Student: The target is a gliding motility-associated C-terminal domain-containing protein from a Bacteroidota bacterium: MHTINIASTLLVLAPNVFTPNGDGKNDTFTLVVKGAKTFQVSIVNRWGIQIHAWEKGNDMHWDGHTVTGQECSQGVYYYTITGVLENGEAFKQGSLHLMR

The starting design is a nanobody: EVQLVESGGGLVQAGGSLRLSCAASGFTFSIAFLYWYRQAPGKEREWVAAIDSDGDTDYADSVKGRFTISRDNSKNTVYLQMNSLKPEDTAVYYCNVETLGSRGEVEEYWGQGTQVTVSS

This is the structural model for those sequences.
């Protein structure tokens, strides 16, 4: 894995689906963020309730559990990335499907 | 098997244009980070441009305003349009991909490169 040391645009690699069913394939949602000096990520459910959060310095691998360890239900979740770039703040949003 | 095949390099006069292509196969192209790097003789490989899965782009300062990266997911191809070329753009240009494997790991692949030579 290599890092781009460029701070003009927030770049994101995000799958749109994962299947946390324990078969060893697509069991985690992996989010890769580049271009920011610092960033924060939150994942919310369809009601807007934050179920997971992550900051730069940690790999973003979400296994589909809440912070208290409960399995999240199937459905659509949303992520928001807020980053500090060389020339200002930026944000990016997207959705993902948790399927079993 | 992953394959990345660059094309479109060549000899061009300063001020001219070239368009590089990188045809890809063997991975899920639509979610991948796609990059161009270049390496001039005697120098370290340097990043040139990037495009993410949403089509957002970024560029090295030395090429901003002259180079444009783009992707065509229907053809599994990433492009680099190079305008207003300068002799200092002379290098081997490499296509580079970051994507996810089935276990969620980040995987990286490189093409073999295409030579760009800009004469003064």
């Amino acid at each position: 894995m290599h890092t781009i040391n460029i701070a003009s645009t927030l770049l994101v690699l995000a799958p749109n689906v994962f299947t946390p069913n324990g078969d060893g394939k697509n069991d985690t949602f992996t989010l890769v963020v580049k271009g920011a000096k610092t960033f924060q990520v939150s994942i919310v459910n369809r009601w807007g309730i934050q179920i997971h959060a992550w900051e730069k310095g940690n790999d973003m691998h979400w296994d589909g559990h809440t912070v208290t360890g409960q399995e999240c239900s199937q459905g659509v979740y949303y992520y928001t990335i807020t980053g500090v770039l060389e020339n200002g703040e930026a944000f990016k949003q997207g959705s993902l499907h948790l399927m079993r | 098997e992953v394959q990345l095949v660059e094309s479109g390099g060549g000899l061009v006069q300063a001020g001219g244009s070239l368009r590089l292509s990188c045809a890809a196969s063997g991975f899920t192209f639509s979610i991948a980070f796609l990059y161009w790097y270049r390496q001039a003789p005697g120098k370290e490989r340097e990043w040139v441009a990037a495009i993410d899965s949403d089509g957002d782009t970024d560029y090295a300062d030395s090429v901003k305003g002259r180079f444009t990266i783009s992707r065509d997911n229907s053809k599994n191809t990433v492009y680099l349009q190079m305008n207003s070329l300068k002799p200092e753009d002379t290098a081997v240009y490499y296509c580079n991909v970051e994507t996810l494997g089935s276990r969620g790991e980040v995987e990286e692949y490189w093409g073999q490169g295409t030579q760009v030579t800009v004469s003064s």

How does it sit?

Tutor: Numbering each chain sequentially, F33 in the binder's CDR1 rests on target strand residues L11, V12, L13, V32 and K34. In CDR2, D52, D54 and D56 form salt bridges with target K92, while CDR3 reaches target P15, N26 and T30. All structures and binding changes here are computed, not measured.

Student: Does D56W+G104R, in CDR2 and CDR3, weaken the binder's hold?

Tutor: Yes, the predicted hold is reduced. No reliable pose emerges, so the cause is unclear. Tryptophan cannot keep D56's salt bridge to target K92, and arginine adds bulk where G104's backbone hydrogen-bonds to target T30. The start remains the parent, the best design so far.

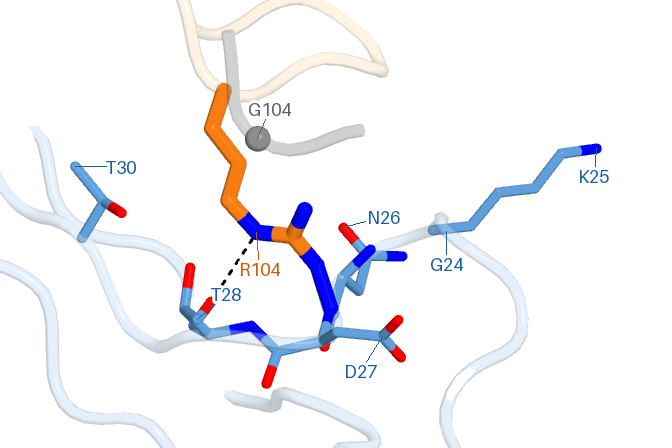
G104R near target N26, T28 and T30, with the old residue gray, the new one orange and the target blue. The close-ups each come from a single predicted structure, whose polar contacts are dashed; some don't hold up in repeat predictions, and the text doesn't count them.

Student: Does S102E+G104R, both in CDR3, improve binding, or is it a liability?

Tutor: It greatly improves predicted binding and becomes the parent. E102 keeps the backbone hydrogen bond to target N26 and adds packing against K25. R104 lies against target P15, N26 and T30, hydrogen-bonding to N26 and the V17 backbone. Arginine's reach and hydrogen-bond donors plausibly suit this loop, though the substitutions share the credit.

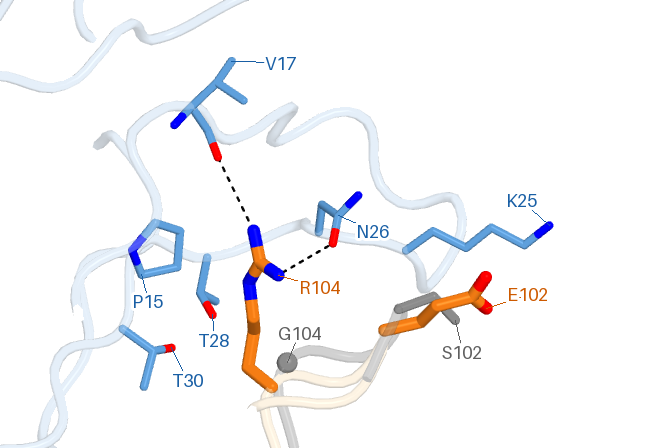
S102E+G104R beside target P15, V17, K25 and N26.

Student: How would you classify the effect of D58L+E102T on binding?

Tutor: Sharply decreased in the prediction, with no dependable pose. The parent's D58, in CDR2, contacts target I6 and T9 and hydrogen-bonds to S8. Leucine lacks that polar group, and threonine shortens the side chain against target K25. Either could matter.

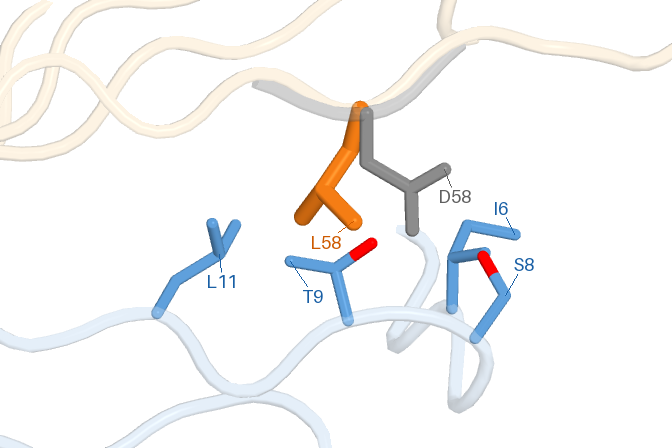
D58L laid onto the parent's pose, near target I6, S8 and T9.

Student: What is your estimate for I31R+F33Y in CDR1?

Tutor: It likely impairs binding severely, and the complex cannot be modelled with confidence. The parent's I31 touches target P15, and F33 covers the patch around L11 and L13. Adding a charge and a hydroxyl may suit these greasy surfaces poorly.

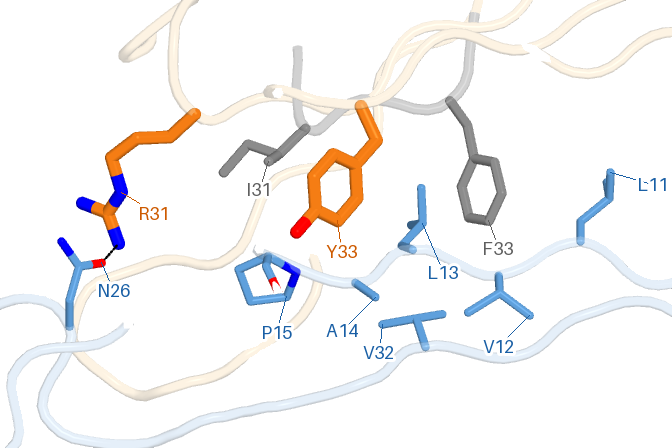
I31R+F33Y near target L11, L13 and P15.

Student: Does A50W+D52Y in CDR2 loosen the hold?

Tutor: Yes, the predicted hold is far weaker, and the pose is uncertain. A50 only grazes target L11, while D52 packs there, hydrogen-bonds to the V12 backbone and pairs with K92. Two large rings may crowd this spot, and the charge is lost.

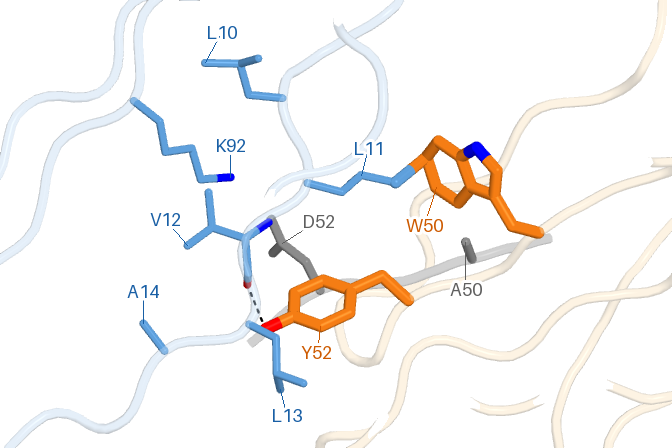
A50W+D52Y near target L11, V12 and K92.

Student: Is D52E+E102Q a help or a liability?

Tutor: A serious liability by prediction, again without a trustworthy pose. Glutamate keeps D52's charge, but its extra carbon may misplace it between target V12 and K92. Glutamine also removes a charge beside target K25, so the blame cannot be separated.

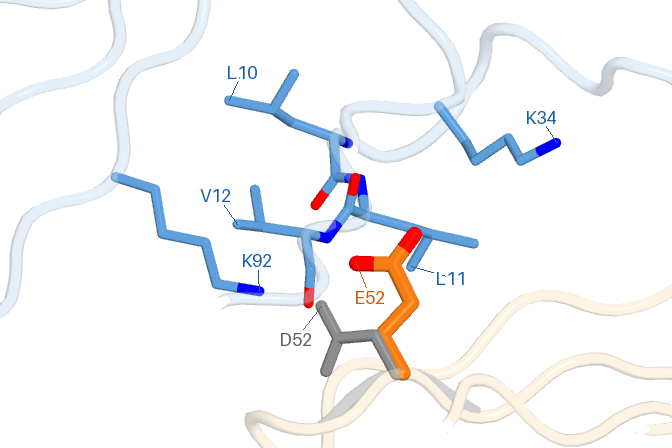
D52E laid onto the parent's pose, near target V12 and K92.

Student: With L100W in CDR3, is binding increased, decreased or unchanged?

Tutor: Greatly decreased, as modelled. Tryptophan keeps leucine's contacts with target L13, P15 and T30 and adds L31 and V32, while binder Y35 gains a hydrogen bond to target K34. But binder F33 loses target V32, and R104 loses T30. The ring may displace its neighbors, though the contacts hardly explain so large a drop.

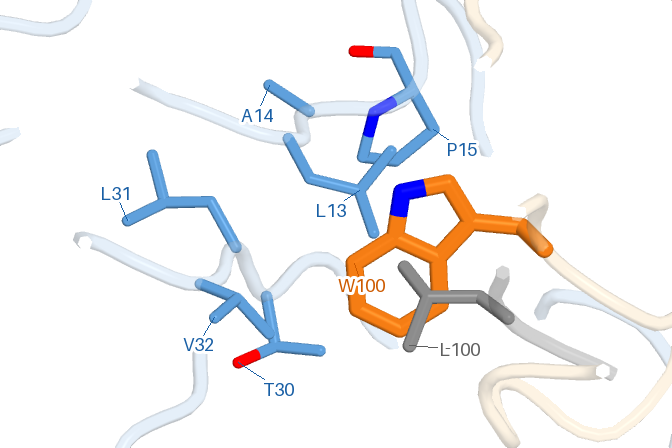
L100W among target L13, P15, T30, L31 and V32.

Student: What would you expect from Y35M+L100Y?

Tutor: It likely maintains binding, so the parent stays. In CDR1, M35 packs against target I4, where Y35 only brushed K34. Y100 keeps leucine's contacts, adds target A14, and hydrogen-bonds to the L13 and T30 backbones. Losses elsewhere, including binder F33's contacts with target V12 and V32, may offset this. A ring at 100 can evidently fit.

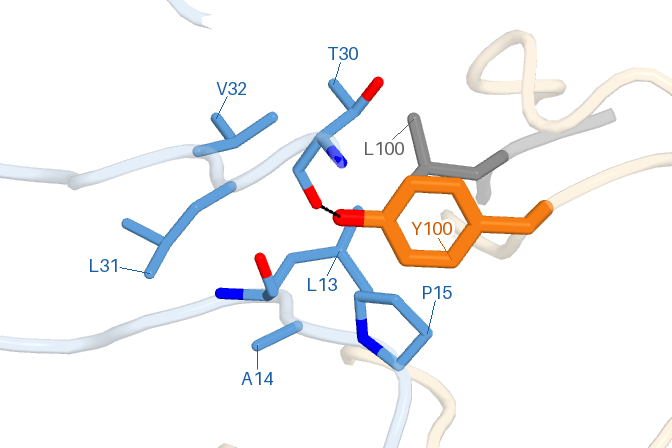
L100Y beside target L13, A14, P15 and T30.

Student: Does F33V reduce the hold?

Tutor: Yes, the computed hold weakens. Valine keeps target L13 but loses L11, V12, V32 and K34. It is hydrophobic, but probably too short to span the patch.

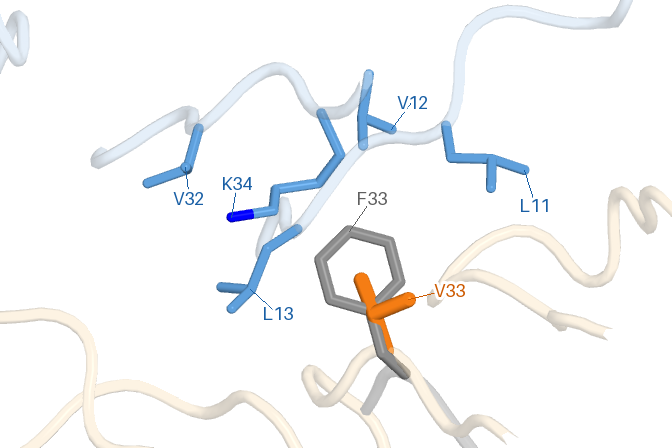
F33V facing target L11, V12, L13, V32 and K34.

Student: Does D56S+E102S help or hurt?

Tutor: Neither; it is predicted to be about neutral, and is not kept. S56 replaces the salt bridge to target K92 with a hydrogen bond, and binder D58 loses its bond to target S8. S102 retains both contacts with target K25 and N26. Neither charge seems essential, which suggests R104 supplied most of the earlier gain.

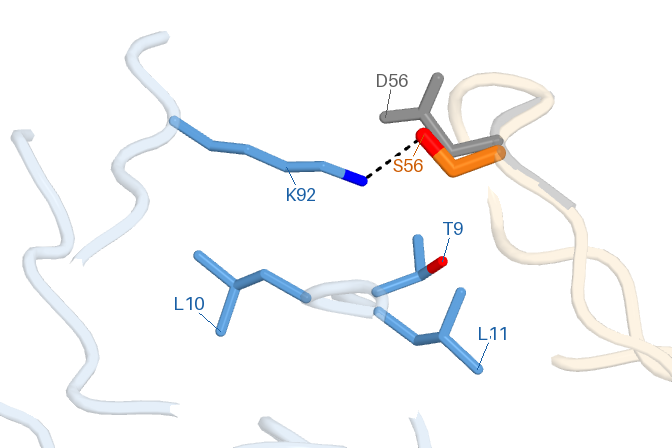
D56S near target L11 and K92.

Student: How would you classify F33L?

Tutor: Predicted binding is increased, making this the parent. Leucine keeps target L11, V12, L13 and K34, giving up V32. Binder W47, R104 and E108 also lose contacts, so the contacts alone do not explain the gain. Perhaps leucine has the reach valine lacks and fits more easily than a rigid ring.

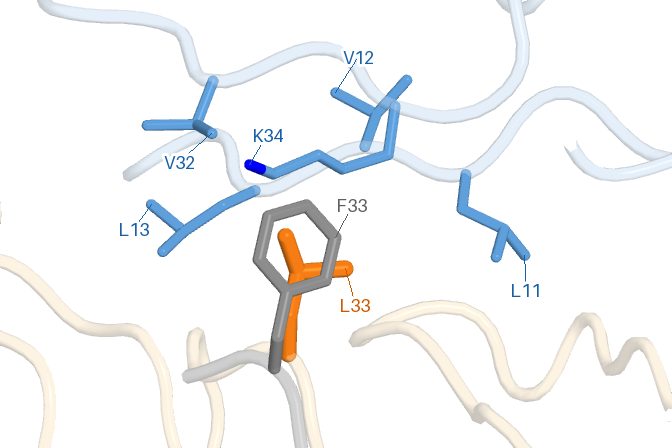
F33L against target L11, V12, L13 and K34.

Student: And your estimate for L100I?

Tutor: It likely maintains binding, leaving the parent in place. Isoleucine keeps target L13, P15 and T30 and adds L31 and V32. A similarly sized hydrophobic side chain seems to do the same job, despite touching more.

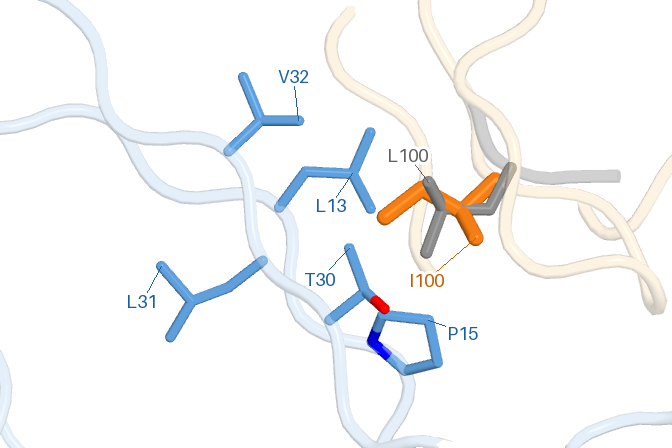
L100I among target L13, P15, T30, L31 and V32.

Student: Does D52S+D54P in CDR2 weaken the hold?

Tutor: Yes, drastically in the prediction. Both salt bridges to target K92 vanish, as does D52's hydrogen bond to the V12 backbone. S52 still meets target L11, P54 merely skims V12, and binder I31 leaves target P15. Losing two acids is a plausible cause, though proline may also distort the loop.

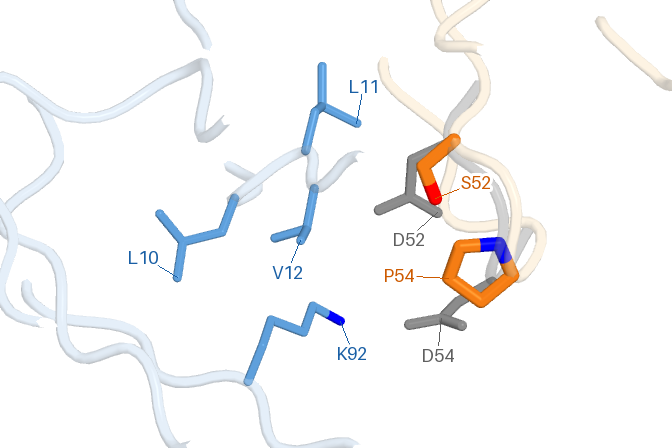
D52S+D54P near target L11, V12 and K92.

Student: Is T57H+L100I an improvement or a liability?

Tutor: It improves predicted binding and becomes the parent. In CDR2, T57 had only glancing contact with target T9 and L11, whereas H57 hydrogen-bonds to T9 through its backbone. I100 keeps target L13, P15 and T30. Since L100I alone is neutral, histidine probably makes the difference, perhaps by repositioning the backbone.

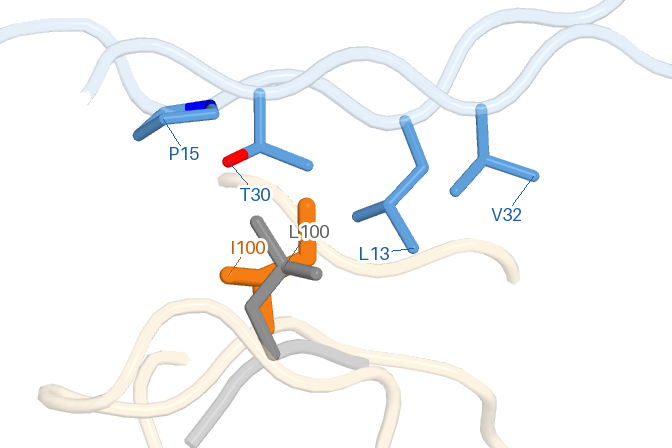
L100I beside target L13, P15 and T30.

Student: Where do you class D56V+D58T?

Tutor: Predicted binding is essentially unchanged, so the parent stands. V56 trades the salt bridge to target K92 for packing on L11. T58 trades hydrogen bonds to target S8 for contact with I6 and T9, and binder I100 picks up target L31 and V32. Packing may compensate for the lost polar bonds.

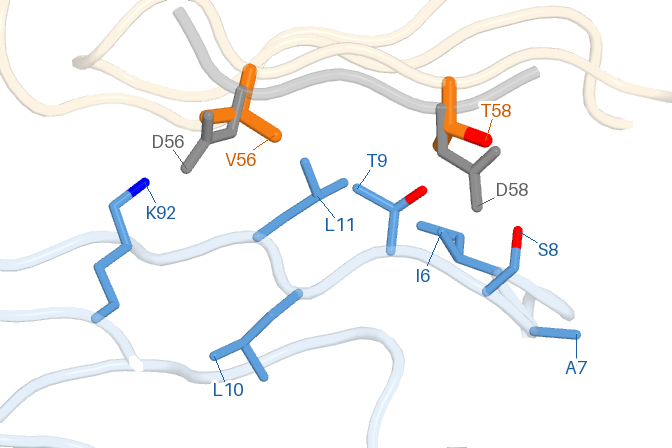
D56V+D58T near target I6, S8, T9, L11 and K92.

Student: What do you expect of L33D+S53M?

Tutor: It likely impairs binding badly, and no convincing pose is found. Aspartate puts a charge where L33 covers target L11, V12 and L13, which is probably costly even with K34 nearby. Methionine also adds bulk in CDR2, where S53 scarcely reaches target V12.

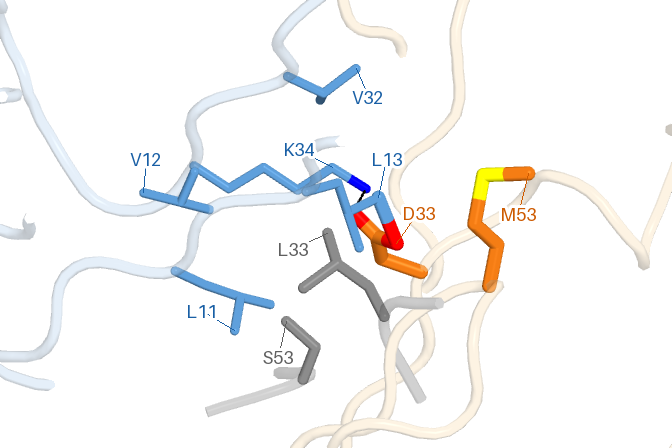
L33D+S53M near target L11, V12, L13 and K34.

Student: Which design is best overall?

Tutor: The one carrying F33L+T57H+L100I+S102E+G104R: EVQLVESGGGLVQAGGSLRLSCAASGFTFSIALLYWYRQAPGKEREWVAAIDSDGDHDYADSVKGRFTISRDNSKNTVYLQMNSLKPEDTAVYYCNVETIGERREVEEYWGQGTQVTVSS

It is predicted to bind far better than the start, with moderate confidence in the modelled interface.

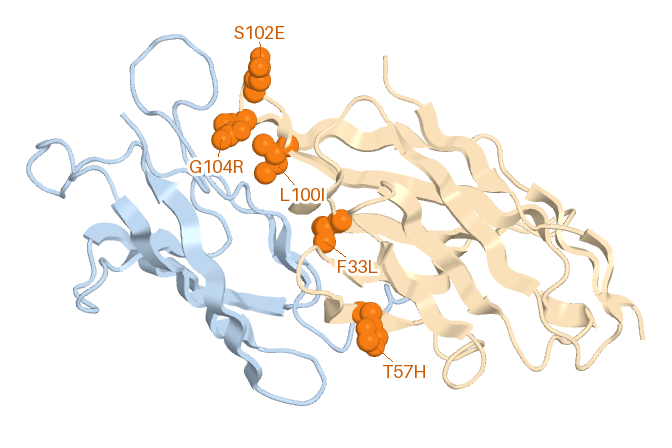
The final complex, with the target pale blue, the binder pale orange and the changed side chains as orange spheres.

Student: So what does this target want from a binder?

Tutor: The predictions favor hydrophobic side chains of the right size over target L11, L13 and P15: leucine at binder position 33, and leucine or isoleucine at 100, with I31 alongside. They favor keeping D52 and D54 against target K92, arginine at 104 bonding to the loop around target V17 and N26, and histidine at 57 beside target T9. Binder positions 56, 58 and 102 tolerate some changes.

They disfavor valine at 33 and tryptophan at 100. More tentatively, since these come in pairs, avoid polar groups at 31 and 33, large rings at 50, 52 and 56, leucine at 58, and replacing D52 even with glutamate. Extra contacts alone do not ensure better predicted binding.